Client: The target is the bacterial protein ApaG: MSNDFNVGVSNTVQISVATRYIEEQSLPEQHKYVYSYTVSIFNQGIEDVQLLSRYWHITDANDKVQEVQGVGVVGEQPTIAPGEDYTYTSGTVMATPTGLMKGYYTMKSASGLQFDAEIPVFALVQPHALH

The starting nanobody is: QVQLQESGGGLVQAGGSLRLSCAASGGTSSIKAMGWFRQAPGKEREFVAASNSVIGNTYYADSVRGRFTISRDNAKNTVYLEMNSLKPEDTAVYYCAATTGNNLDTSDEDDFNFWGQGTQVTVSS

How does it sit?

Consultant: All structures and binding effects here are computed, not measured. Numbering runs sequentially along each chain. The binder's CDR3 lies along the target strand from Ser90 to Val93, with its Asp105 and Asp108 forming salt bridges to target Arg54. CDR2 touches target Gln25, Val34 and Ser90, while the framework meets target Gly75 and Glu76. Each step changes the binder and is compared with the best design so far, the reference.

Client: Binder Ser107 hydrogen-bonds to target Gly75's backbone. Is Ser107 to Asp predicted to bind more strongly?

Consultant: No, it appears weaker. Asp107 gains a salt bridge to target Arg54, but binder Asp105 loses its hold on target Val74. The neighbouring acids may compete.

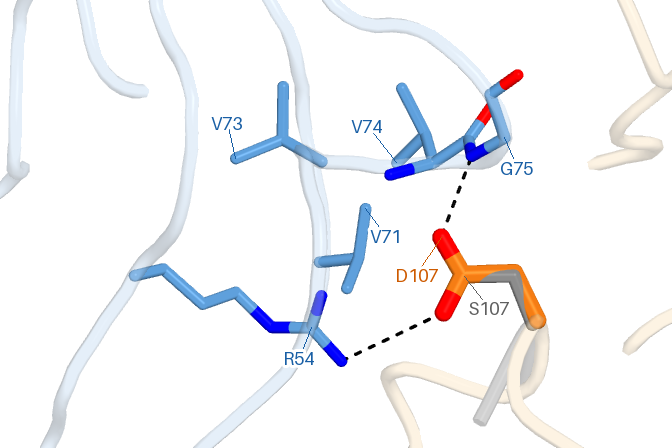
Ser107 to Asp near target Arg54, Val74 and Gly75, with the old side chain gray, the new one orange and target residues blue. Dashes in these pictures mark polar contacts in a single prediction; the discussion ignores those that don't recur across predictions.

Client: Tyr59 rests on target Val74, and Asn103 on target Val68. Are Tyr59 to Phe and Asn103 to Met together bad news?

Consultant: Yes, predicted binding suffers. Phe59 keeps its contact and Met103 reaches target Tyr37, Trp56 and Ile58, but binder Asp105 leaves target Val74. Extra packing may disturb the loop, though neither change is isolated.

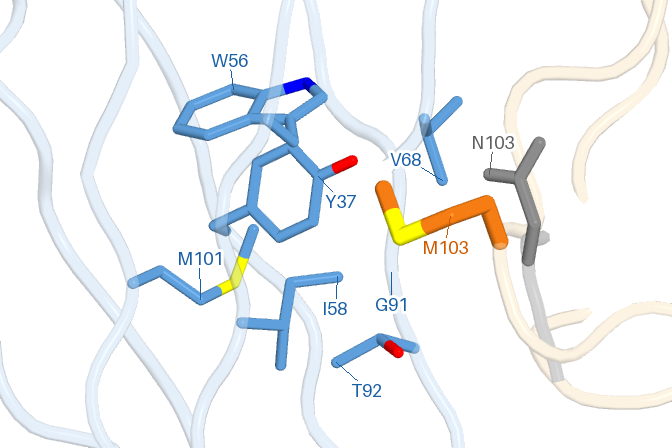
Asn103 to Met near target Tyr37, Trp56, Ile58 and Val68.

Client: Does Asn103 to Ala, trimming that contact with target Val68, make a weaker binder?

Consultant: No, a stronger one by prediction, and it becomes the reference. Ala103 has no steady contact, but the pose shifts, bringing binder Val54 onto target Thr92 and Val93. A small residue probably lets the loop settle.

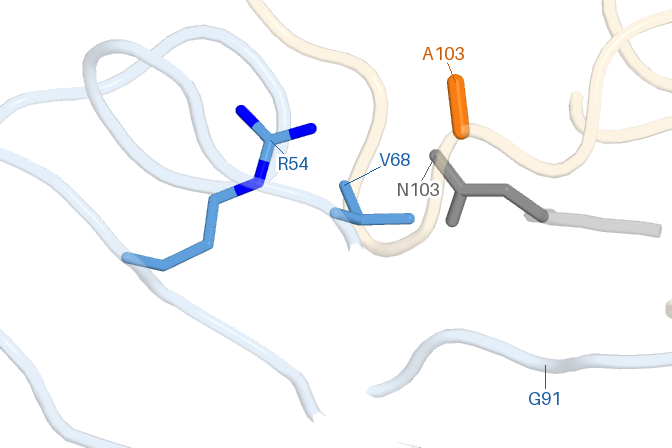
Asn103 to Ala near target Arg54, Val68 and Gly91.

Client: Asn102 now hydrogen-bonds to target Gln66 and Thr92, while Leu104 nestles against target Tyr37, Trp56, Ile58 and Val68. Is Asn102 to Tyr with Leu104 to Asn predicted to bind better?

Consultant: No, it appears far weaker, with no reliable placement. Putting an amide in that hydrophobic patch could be costly, as could losing Asn102's bonds.

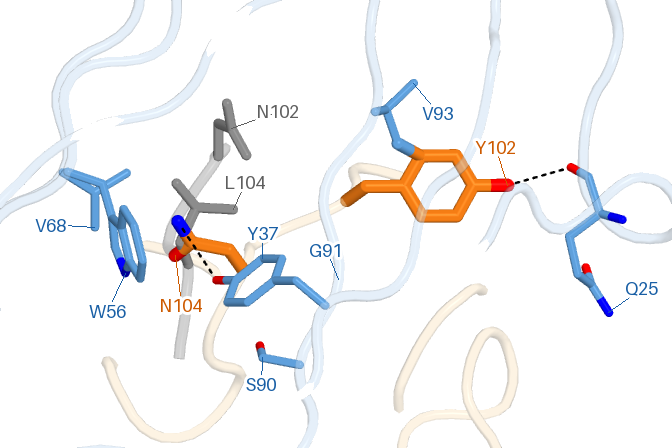
Asn102 to Tyr and Leu104 to Asn near target Tyr37, Trp56, Val68 and Val93.

Client: Ser53 has no steady contact, and Thr106 only grazes target Arg54, Val74 and Gly75. Are Ser53 to Trp and Thr106 to Ile bad news?

Consultant: No, good news: predicted binding rises, and both enter the reference. Ile106 forms a backbone hydrogen bond with target Val74, and binder Tyr59 bonds to target Thr89's backbone. Trp53 makes no lasting contact, but could act indirectly, so the credit stays with the pair.

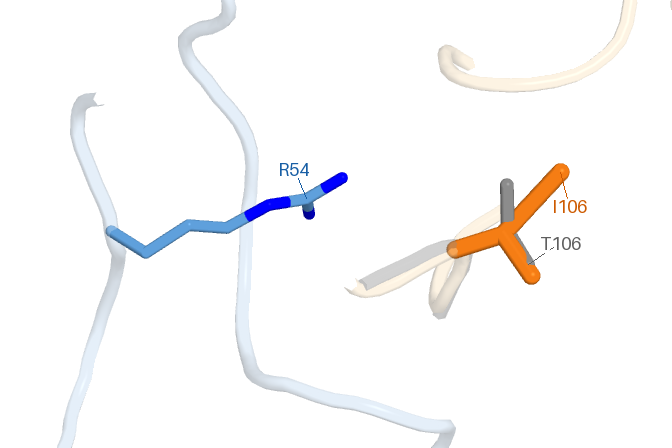
Thr106 to Ile near target Arg54.

Client: Asp111 now forms a salt bridge with target Arg54. Does Asp111 to Tyr weaken the binder?

Consultant: Yes, greatly in the prediction, and no dependable pose emerges. The missing charge pair is the likely cause.

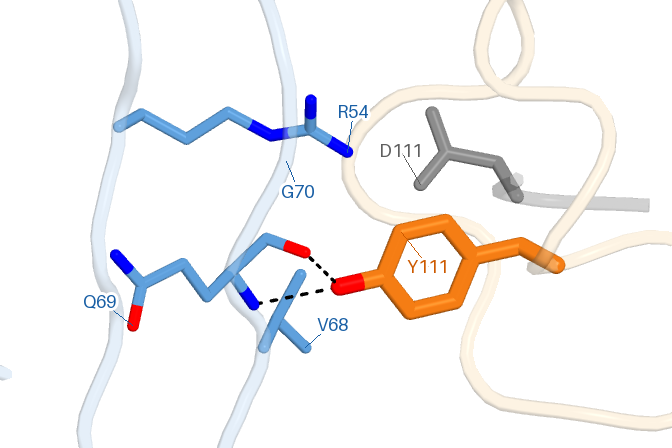
Asp111 to Tyr near target Arg54, Val68, Gln69 and Gly70.

Client: Asp108 now leans on target Val71. Is Asp108 to Asn expected to bind more strongly?

Consultant: No, it appears weaker, although Asn108 keeps that contact and bonds to Val71's backbone. The contacts don't explain it; perhaps negative charge helps near target Arg54.

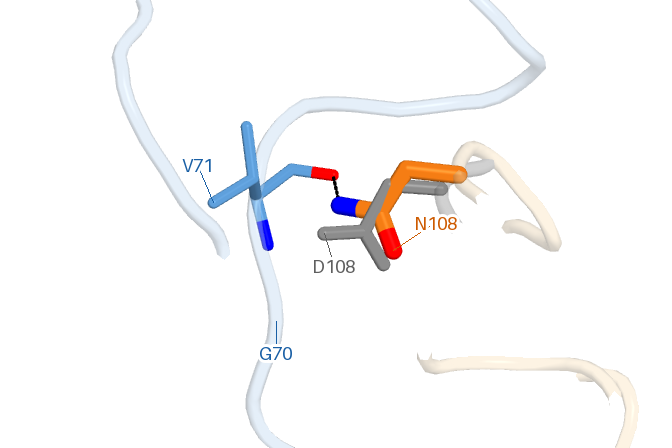
Asp108 to Asn near target Gly70 and Val71.

Client: Ile106 has that backbone bond with target Val74. Is Ile106 to Phe bad news?

Consultant: Yes, modelled binding suffers badly. The bond moves to target Gly75, and binder Asp105 comes off target Trp56. The ring seems to displace the loop.

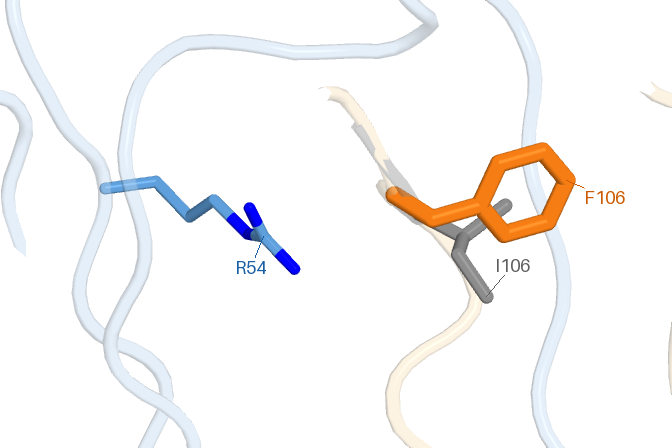
Ile106 to Phe near target Arg54.

Client: Back to Asp111 and its bridge with target Arg54. Does Asp111 to Lys make a weaker binder?

Consultant: Yes, far weaker by prediction, with no trustworthy pose. Lysine removes the bridge and probably repels the arginine.

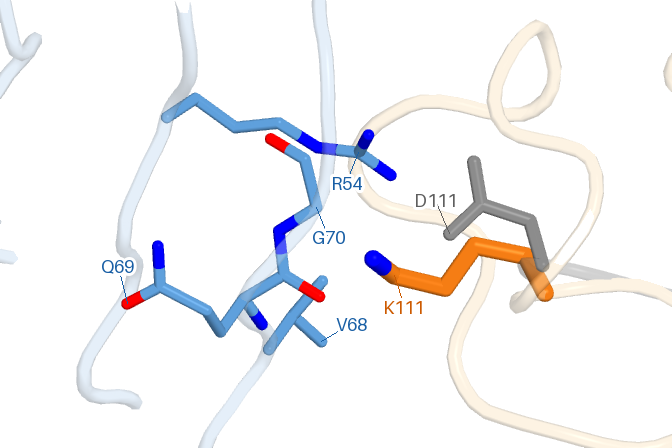
Asp111 to Lys, laid onto the reference pose, near target Arg54, Val68, Gln69 and Gly70.

Client: Tyr59 touches target Val74 and bonds to Thr89; Asp108 touches target Val71. Is Tyr59 to Met with Asp108 to Trp predicted to bind better?

Consultant: No, it appears much weaker. Trp108 spreads onto target Gly75, Glu76 and Gln77, but Met59 lacks the hydrogen bond and binder Ile55 leaves target Ser36 and Thr89. The new surface apparently cannot offset a looser CDR2 and a lost charge.

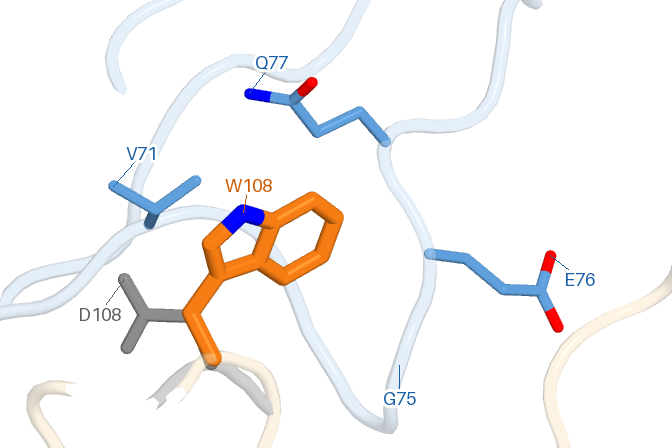
Asp108 to Trp near target Val71, Gly75, Glu76 and Gln77.

Client: Ile106 bonds with target Val74, and Asp111 with target Arg54. Are Ile106 to Asp and Asp111 to Thr bad news?

Consultant: Yes, predicted binding falls sharply. Asp106 takes over the bridge but loses the backbone bond, while Thr111 holds nothing steadily. Where the acid sits seems to matter.

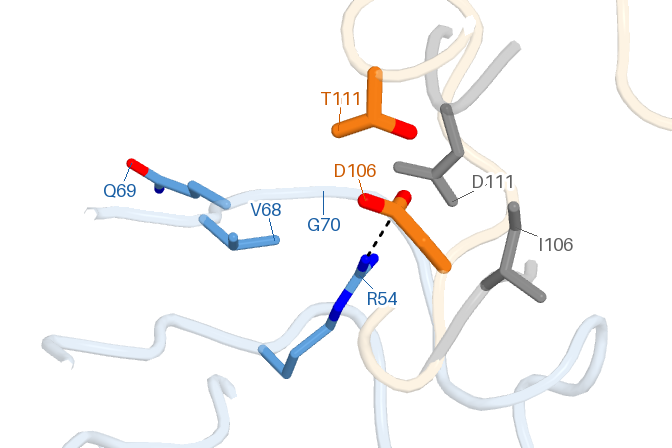
Ile106 to Asp and Asp111 to Thr near target Arg54, Val68, Gln69 and Gly70.

Client: Ile55 lies against target Ile22, Ser36 and Thr89 through Gly91; Leu104 occupies the hydrophobic patch. Do Ile55 to Leu and Leu104 to Asp weaken the binder?

Consultant: Yes, severely in the model, which finds no convincing placement. Burying a charge is the likelier culprit, though Leu55 may contribute.

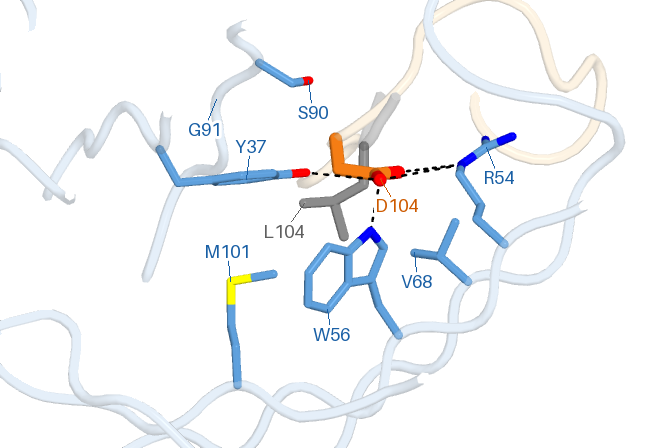
Leu104 to Asp near target Tyr37, Arg54, Trp56 and Val68.

Client: Tyr59 and Ile106 both meet target Val74, and Tyr59 also bonds to target Thr89. Is Tyr59 to Ser with Ile106 to Leu predicted to bind more strongly?

Consultant: No, it appears far weaker. Ser59 loses the Thr89 bond, and Leu106's backbone bond slips to target Gly75, as Phe106's does. Isoleucine's branching near the backbone may steady the loop, but either change could be responsible.

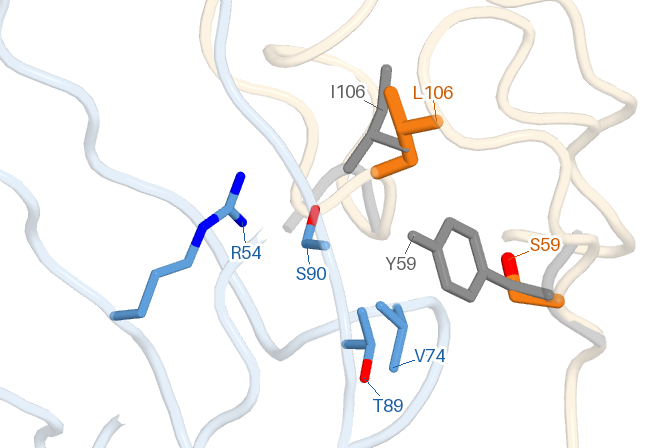
Tyr59 to Ser and Ile106 to Leu near target Arg54, Val74, Thr89 and Ser90.

Client: Leu104 fills the patch and Asp111 pairs with target Arg54. Are Leu104 to Gln and Asp111 to Tyr bad news?

Consultant: Yes, predicted binding drops steeply and the pose is uncertain. Tyr111 does that alone, so this says little about Gln104.

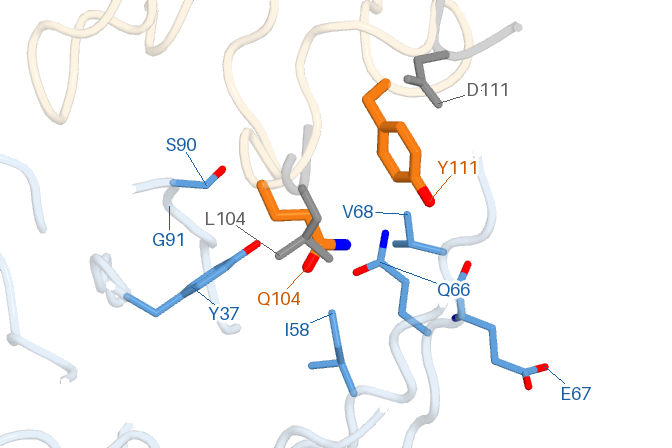
Leu104 to Gln and Asp111 to Tyr near target Tyr37, Ile58, Gln66 and Val68.

Client: Binder Lys32 just brushes target Val93. Does Lys32 to Tyr make a weaker binder?

Consultant: No, a stronger one by prediction, and it becomes the reference. Tyr32 rests on target Gly91 and hydrogen-bonds to its backbone and to target Ser90. Glycine likely leaves room for a ring to lie against the strand.

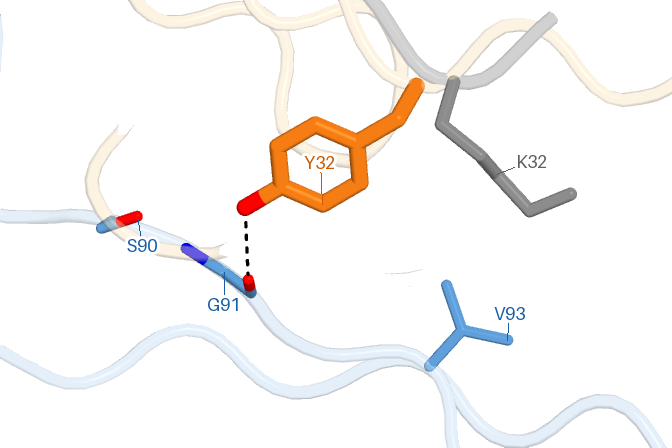
Lys32 to Tyr near target Ser90, Gly91 and Val93.

Client: Which design is best overall?

Consultant: That one, combining Lys32 to Tyr, Ser53 to Trp, Asn103 to Ala and Thr106 to Ile. It is predicted to bind far better than the start, with a confidently modelled interface: QVQLQESGGGLVQAGGSLRLSCAASGGTSSIYAMGWFRQAPGKEREFVAASNWVIGNTYYADSVRGRFTISRDNAKNTVYLEMNSLKPEDTAVYYCAATTGNALDISDEDDFNFWGQGTQVTVSS

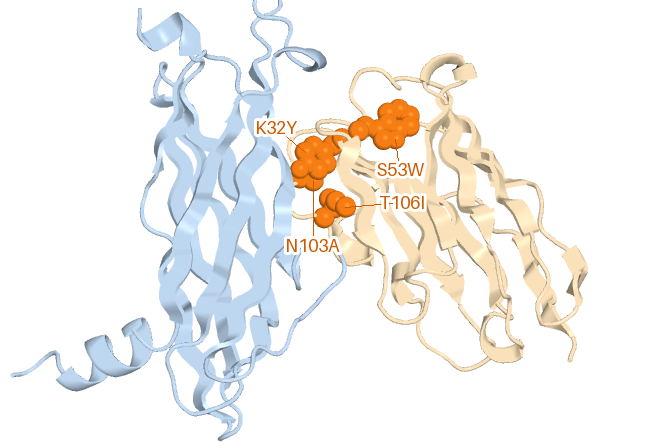
The final complex, with the target pale blue, the binder pale orange and side chains that differ from the start as orange spheres.

Client: What does this target want from a binder?

Consultant: The predictions favor an acid at binder position 111 facing target Arg54, a small residue at 103, and tyrosine at 32 against target Ser90 and Gly91. They also favor Asp108, Ser107, and Ile106 with its backbone bonded to target Val74.

Binder Leu104 supplies hydrophobic packing against target Trp56, Ile58 and Val68, while Asp105 hydrogen-bonds to target Tyr37, Trp56, Tyr88 and Ser90. Binder Asn102, Ile55 and Tyr59 hold the strand from target Thr89 to Val93. None of these five is changed alone, so their individual importance is inferred.

The predictions argue against losing the acid at 111 or 108, adding one at 107, placing a ring at 106 and, less certainly, making 104 polar. Added contacts often fail to help when existing ones are displaced.